# A helical minibinder against the chemotaxis protein CheW

A tryptophan on one of the strands of CheW is the most distinctive residue of the site considered here, a largely nonpolar surface bordered by loops. This CheW, from Gammaproteobacteria, is the target of an 85-residue minibinder. All structures and all differences in binding are computed, and none has been measured.

Target sequence: MRTNGIVYRINNTLCATVTSEVSEVIQNAKAQSVPLTRPWLSGVIHVRGSIIPVTDFEAFINEQKGSAPEQVAPVPNDRSSNAIIIFNQDNWAYGIKISHILGLQNFEIDEIPDDVVLPNNLSDLREIVTGTATIYGEKAYLLSLPKLTNIRAFMQPHHF

Starting binder: MTKKEKSIEKFKEFLEMVEEYIDDYDDDDDDEEEEEELDEIEEFAKKNGILPFFNILDLPRYSKEELKAVLDIFKKVVDDALKQQ

Folding the sequences together gives this model.
Amino acid sequence: MRTNGIVYRINNTLCATVTSEVSEVIQNAKAQSVPLTRPWLSGVIHVRGSIIPVTDFEAFINEQKGSAPEQVAPVPNDRSSNAIIIFNQDNWAYGIKISHILGLQNFEIDEIPDDVVLPNNLSDLREIVTGTATIYGEKAYLLSLPKLTNIRAFMQPHHF
Amino acid sequence: MTKKEKSIEKFKEFLEMVEEYIDDYDDDDDDEEEEEELDEIEEFAKKNGILPFFNILDLPRYSKEELKAVLDIFKKVVDDALKQQ
């Protein structure tokens, strides 16, 4: 099955989210930080009459693993890849800050195996992985961002 | 008022409900009254599409001073948004 998706990297892992699950992509937006929240909550932004919480996706993933964020070499388009993907779930809007967005691509979804072996970067995100694809000649993992709302830690950005 | 302005006004109402909760200095042992107030705020947030912000505030766990600091940030964001509309 072929689809269109937004392609990005989480640390060194190539990922994509189908465009039907994305409400909007905002580039170069600055979130207002909120005290007393986990470091992975970048803050809040105002988007067309809504105030939206923004999660730094790499920081969120790295905190779940109990490790410091890994630093990778800068990629081309770093300036353009610092963006916020907005999705809706149950009439709520959420922003996901991605430092490395590669753009829109059309790709074929390969398969959704019952026991897919996930790279370490995604091992705590099995619940949101919906398939794989070959994009730019590299294996990519399809992530359903709205399913993040099923992850308790994602929904509890307070300091405790 | 536009739909955008109505949405921001609902967020302002949410912040006013939180501020009223914070200003309630009654430290009596009436946990049922506090729980009912929190439930009212949560229901308002669900109805108006702002539940993630209710979760951010974690009203039962923060001190009143901590909540006021967060609330002030949210108020600033609202004020800035209204100036840009």
């Amino acid at each position: 099955m072929r689809t269109n998706g937004i392609v990005y990297r989480i640390n060194n892992t190539l990922c994509a989210t189908v465009t039907s699950e994305v409400s909007e992509v905002i580039q170069n937006a600055k979130a207002q930080s909120v005290p007393l929240t986990r470091p992975w909550l970048s803050g809040v932004i105002h988007v067309r009459g809504s105030i939206i919480p923004v999660t730094d996706f790499e920081a969120f993933i790295n905190e779940q693993k109990g490790s410091a964020p890994e630093q990778v070499a800068p990629v081309p388009n770093d300036r353009s890849s610092n963006a916020i993907i907005i999705f809706n779930q149950d009439n709520w809007a959420y922003g996901i800050k991605i430092s490395h967005i590669l753009g829109l691509q059309n790709f074929e979804i390969d398969e959704i195996p019952d026991d897919v072996v996930l790279p370490n970067n995604l091992s705590d995100l099995r619940e949101i992985v919906t398939g794989t694809a070959t994009i730019y000649g590299e294996k990519a993992y399809l992530l359903s961002l709205p399913k993040l709302t099923n992850i308790r830690a994602f929904m509890q950005p307070h300091h405790f | 008022m536009t739909k955008k302005e109505k949405s921001i006004e609902k967020f302002k109402e949410f912040l006013e409900m939180v501020e009223e909760y914070i200003d309630d200095y009654d430290d009596d042992d009436d946990d049922e009254e506090e729980e009912e107030e929190l439930d009212e705020i949560e229901e308002f947030a669900k109805k108006n599409g702002i539940l993630p912000f209710f979760n951010i505030l974690d009203l039962p766990r923060y001190s009143k001073e901590e909540l006021k600091a967060v609330l002030d940030i949210f108020k600033k964001v609202v004020d800035d948004a209204l100036k840009q509309q």

The tryptophan is target W92. Helix 3 of the binder lies against it and against target P53, helix 1 meets target G49 and I51, and helix 4 follows the target loop from Q32 to L36. Each round alters the parent sequence, meaning the best design so far, and is compared with it.

## Helix 4 and the edges of the site

The binder is first altered by A81V, and its predicted grip on the target stays as it was. In helix 4, the alanine rests on target H46, while the larger valine also reaches target G49. Binder I8 meanwhile loses target G49 and binder F74 loses target V44, which may offset the gain. The alanine is retained.

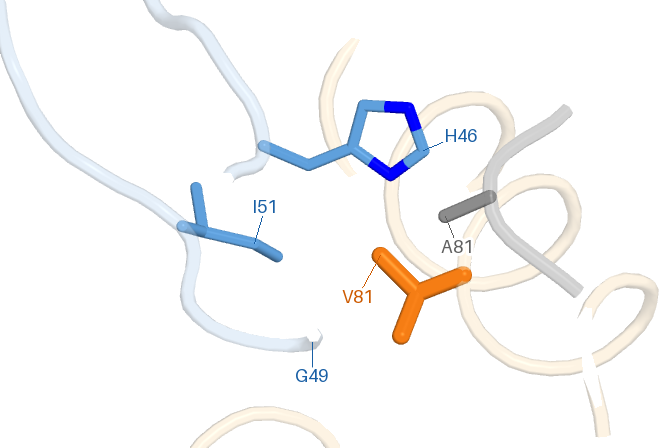
A81V beside target H46, G49 and I51, with the old side chain in gray, the new one in orange and target residues in blue. In every panel, a dashed line is a polar contact in that particular model; the description keeps to bonds found in a majority of the models.

What Q85R produces is unaltered binding in the model. The binder's terminal glutamine only grazes target G49, and the arginine finds no lasting partner, so its charge probably has little to act on. Elsewhere, binder K4 comes near target R48, another positive residue. The parent sequence stands.

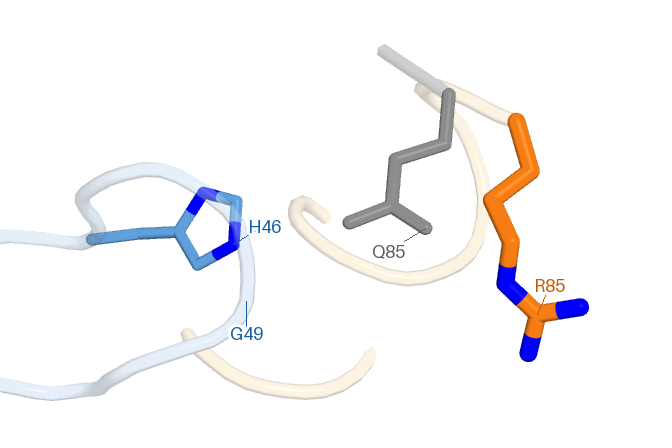
Q85R with target H46 and G49.

The F74L variant brings no predicted gain or loss and is set aside. The phenylalanine in helix 4 covers target V34 and V44. Leucine keeps only V44, and binder V70 also parts from target V34. A smaller hydrophobic side chain appears sufficient here.

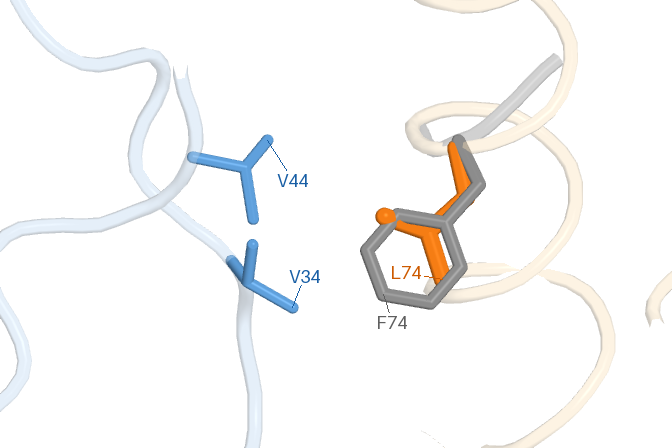
F74L with target V34 and V44.

E66Y can be thought of as a downgrade to predicted binding. The glutamate in helix 4 lies against target L36, presumably through the nonpolar stem of its side chain. With tyrosine, the binder cannot be placed reliably, so crowding by the ring is only a conjecture. The glutamate stays.

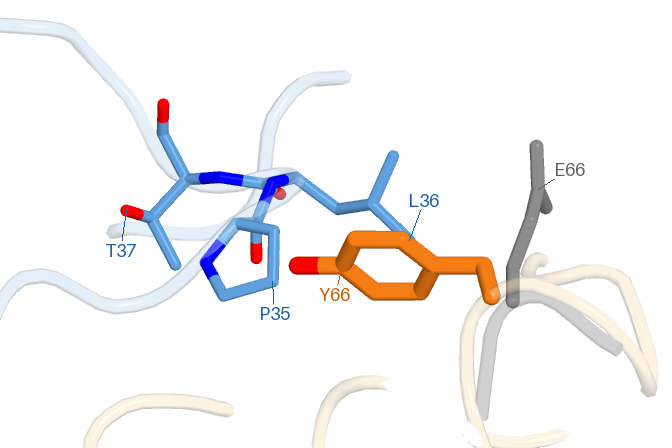
E66Y, laid onto the pose of the parent sequence, with target P35, L36 and T37.

Altering the binder's own G49 by G49F leaves its computed hold about the same. This loop glycine scarcely meets target N91 and W92, whereas phenylalanine settles against both. The added packing may be balanced by the loss of glycine's backbone freedom, or by binder K4 again approaching target R48. The change is not adopted.

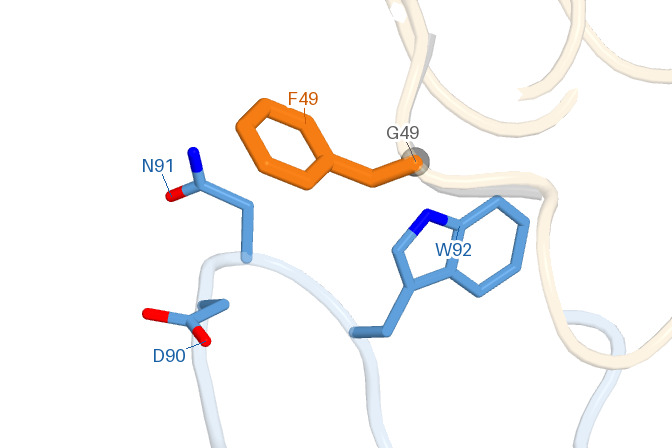
Binder G49F with target D90, N91 and W92, the old binder laid onto the new pose.

## Helices 1 and 3 over the target's strands

The pair I8T/F74I produces weaker predicted binding and is discarded. In the parent sequence, I8 of helix 1 sits on target G49 and I51, and F74 of helix 4 on target V34 and V44. The variant has no dependable placement. Threonine brings a hydroxyl to a nonpolar contact and isoleucine branches close to the helix backbone, so either change, or both, could be responsible.

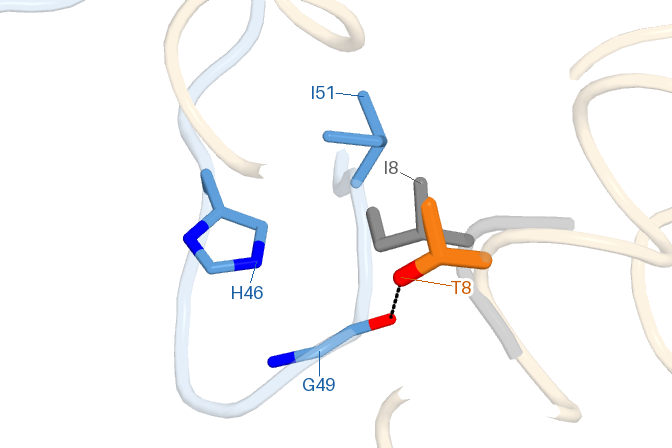
I8T with target H46, G49 and I51.

The F53E/R61K variant is one to drop, as it is predicted to bind worse. Binder F53 in helix 3 lies among target V44, I51, I52 and P53, and the binder's loop residue R61 leans on target F160. How the variant sits is uncertain. Burying a glutamate in that hydrophobic patch seems costlier than exchanging one positive residue for another, but this round does not separate the two.

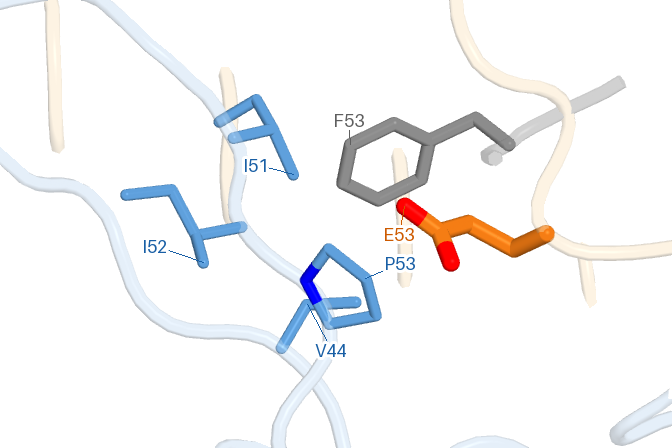
F53E with target V44, I51, I52 and P53.

P52F amounts to an upgrade to modelled binding. The proline in helix 3 touches target P53, W92 and Y94. Phenylalanine gives up W92 but keeps the others and extends to target L41, F154, M155 and P157, suggesting that it fills a hydrophobic hollow beyond proline's reach. Elsewhere, binder Q84 gains target H46 and binder F74 loses target V44. This variant becomes the parent sequence.

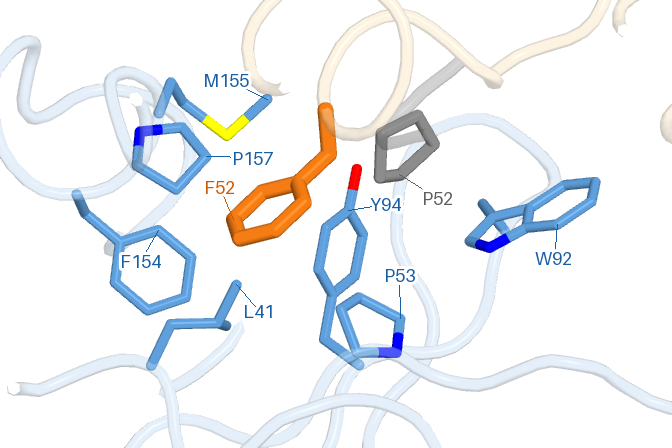
P52F with target L41, P53, W92, Y94, F154, M155 and P157.

The binder is next altered by F53L/I56L, and its predicted grip is greatly loosened. In helix 3 of the parent sequence, F53 meets target V44, I51, P53 and W92, and I56 meets target T37, L41 and P157. No trustworthy arrangement emerges for the variant, which is rejected. Since both replacements are hydrophobic, shape probably matters at one or both positions.

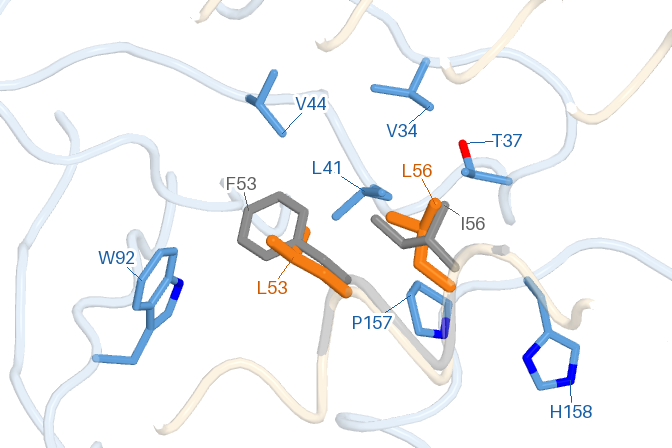
F53L/I56L with target V44, W92, T37, L41 and P157.

What N55M produces is weaker computed binding. The asparagine in helix 3 forms a hydrogen bond to the backbone of target M155. Methionine still touches that residue but has no amide with which to make the bond, and packing is apparently a poor substitute. The asparagine is kept.

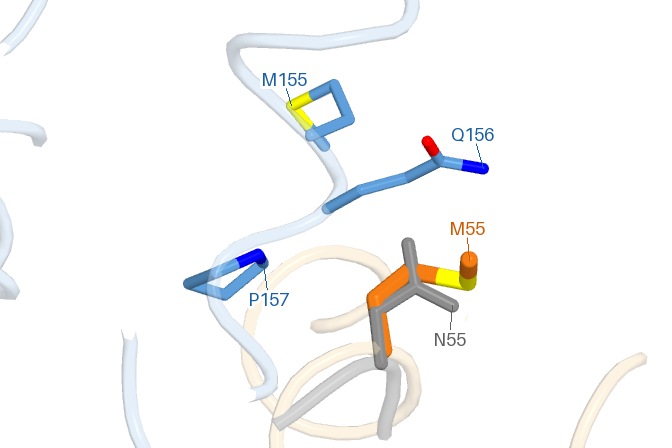
N55M with target M155, Q156 and P157.

## Helix 4 beside target Q32

The V77I variant shows neither gain nor loss in the prediction. Valine contacts target Q32 and I51, and the longer isoleucine adds target V44. There seems to be room for the extra carbon but little reward for it, and the parent sequence is unchanged.

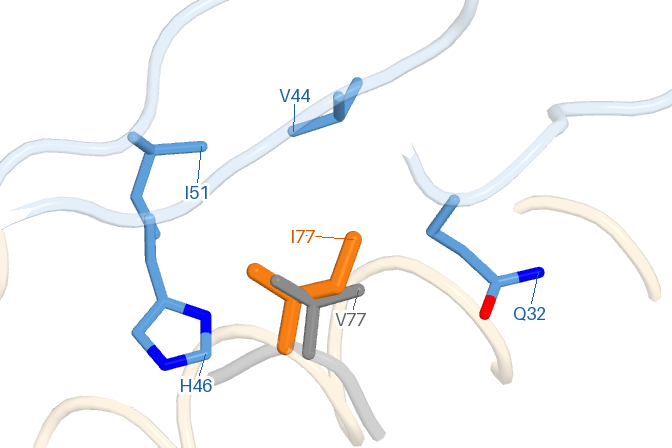
V77I with target Q32, V44, H46 and I51.

I73V can be read as an upgrade to predicted binding. One helical turn from binder V77, the isoleucine touches target Q32 and P35, while valine in this model touches only Q32. The contacts do not explain the improvement, although a shorter side chain might let the helix sit more easily. The valine is carried forward.

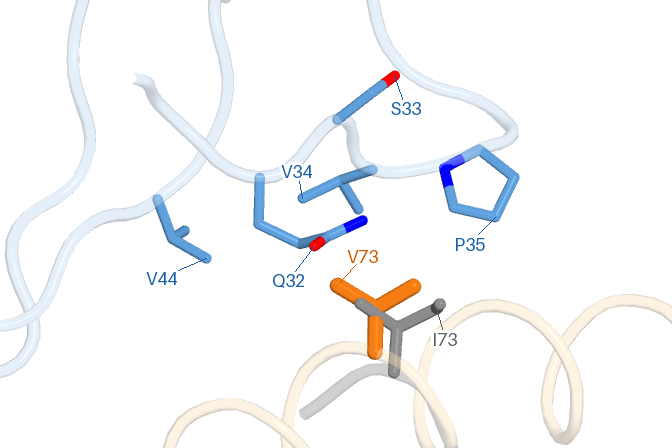
I73V with target Q32, S33, V34, P35 and V44.

## Helix 1 and the surroundings of target W92

When the binder is altered by F11H/R61E, its expected grip stays as it was. Binder F11 in helix 1 spans target I51 and W92, but histidine keeps only I51, and the glutamate loses the arginine's contact with target F160. The whole binder shifts. Its S7 now touches target G49 and bonds to that residue's backbone, and its I8 reaches target H46, while its I50 leaves target W92 and its F52 leaves target Y94 and M155. These gains and losses may cancel, and neither change is kept.

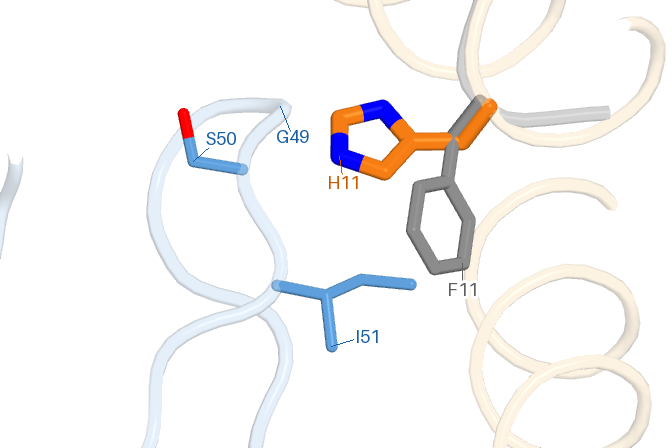
F11H with target G49, S50 and I51, the old binder laid onto the new pose.

What S7N/V70I produces is tighter predicted binding. The serine in helix 1 only brushes target G49 and W92. Asparagine rests against target S50 and W92 and forms a hydrogen bond to the backbone of target I51, while the backbones of binder N7 and I8 both bond to that of target G49. In helix 4, I70 adds target V34 to valine's contacts with P35 and L36, although binder Q84 loses target H46. Polar anchoring and fuller packing could each contribute, and both changes enter the parent sequence.

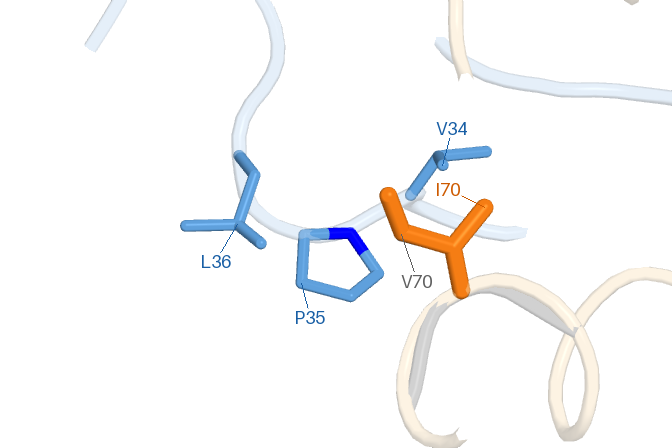
V70I with target V34, P35 and L36.

The I8L variant offers no computed gain or loss. Leucine preserves the packing against target I51 but loses the backbone hydrogen bond to target G49. That bond may be dispensable while a hydrophobic side chain remains in place. The isoleucine stays.

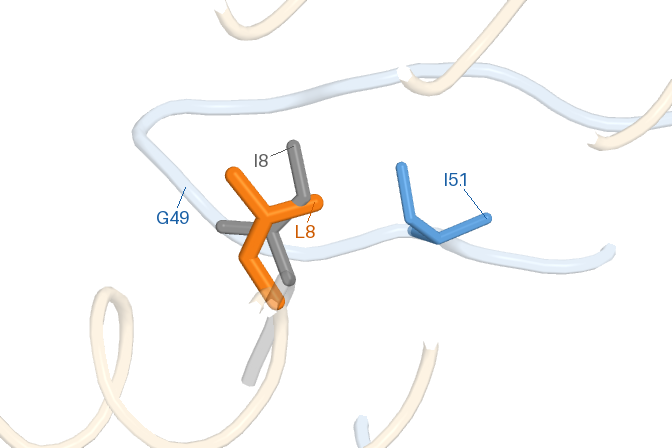
I8L with target G49 and I51.

I50L/D58I can be regarded as an upgrade to modelled binding, and both changes are kept. In helix 3, L50 lies on target W92 as isoleucine did, whereas I58 gives up the aspartate's contact with target H158 and finds no stable replacement. Binder N55 and L59 gain target Q156, and binder I8 gains packing against target G49. Conversely, binder F52, F53 and I70 lose target F154, I51 and V34, respectively. The helix may settle differently, but the contacts give no clear cause, and neither change can be credited alone.

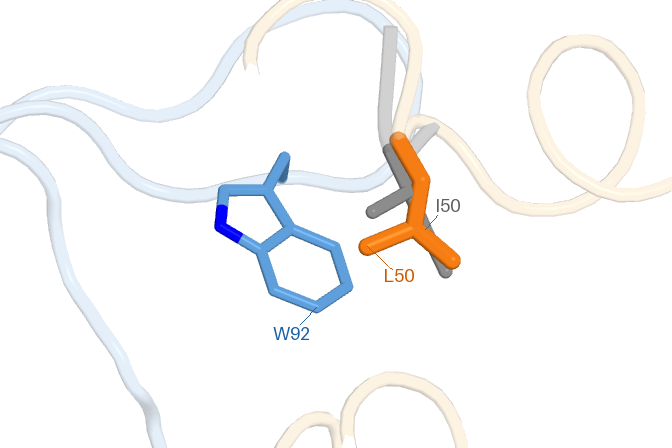
I50L with target W92.

## The whole interface

The best design combines S7N/I50L/P52F/D58I/V70I/I73V. It is predicted to bind far better than the starting binder, and its interface is modelled with confidence.

Final binder: MTKKEKNIEKFKEFLEMVEEYIDDYDDDDDDEEEEEELDEIEEFAKKNGLLFFFNILILPRYSKEELKAILDVFKKVVDDALKQQ

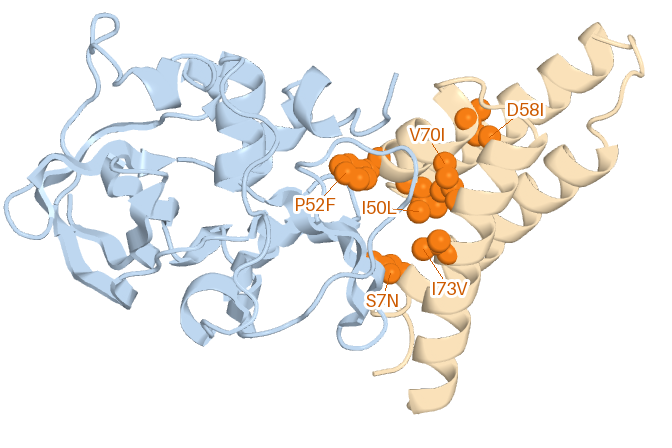
The final complex, with the target in pale blue, the binder in pale orange and side chains that differ from the start as orange spheres.

The predictions favor a hydrophobic center on helix 3. Binder position 52 suits a phenylalanine reaching toward target L41, Y94, M155 and P157, supported by binder F53 over target V44, P53 and W92 and by binder I56 against target T37 and P157. Around this center, they favor amides that bond to the target's backbone: binder N55 to target M155 and, less certainly, binder N7 to target I51. Along the target loop from Q32 to L36, aliphatic side chains suit helix 4, with valine preferred to isoleucine at 73. Binder N7 and I70 are supported only as a pair, as are L50 and I58.

Added bulk at binder positions 49, 77 and 81 brings no predicted benefit, nor does arginine at 85, and leucine is tolerated at 8 or 74. The predictions disfavor tyrosine at 66, methionine at 55 and the pairs I8T/F74I, F53E/R61K and especially F53L/I56L. By inference, a binder should keep polar and charged groups away from the hydrophobic patch and preserve the shapes of the side chains that cover it.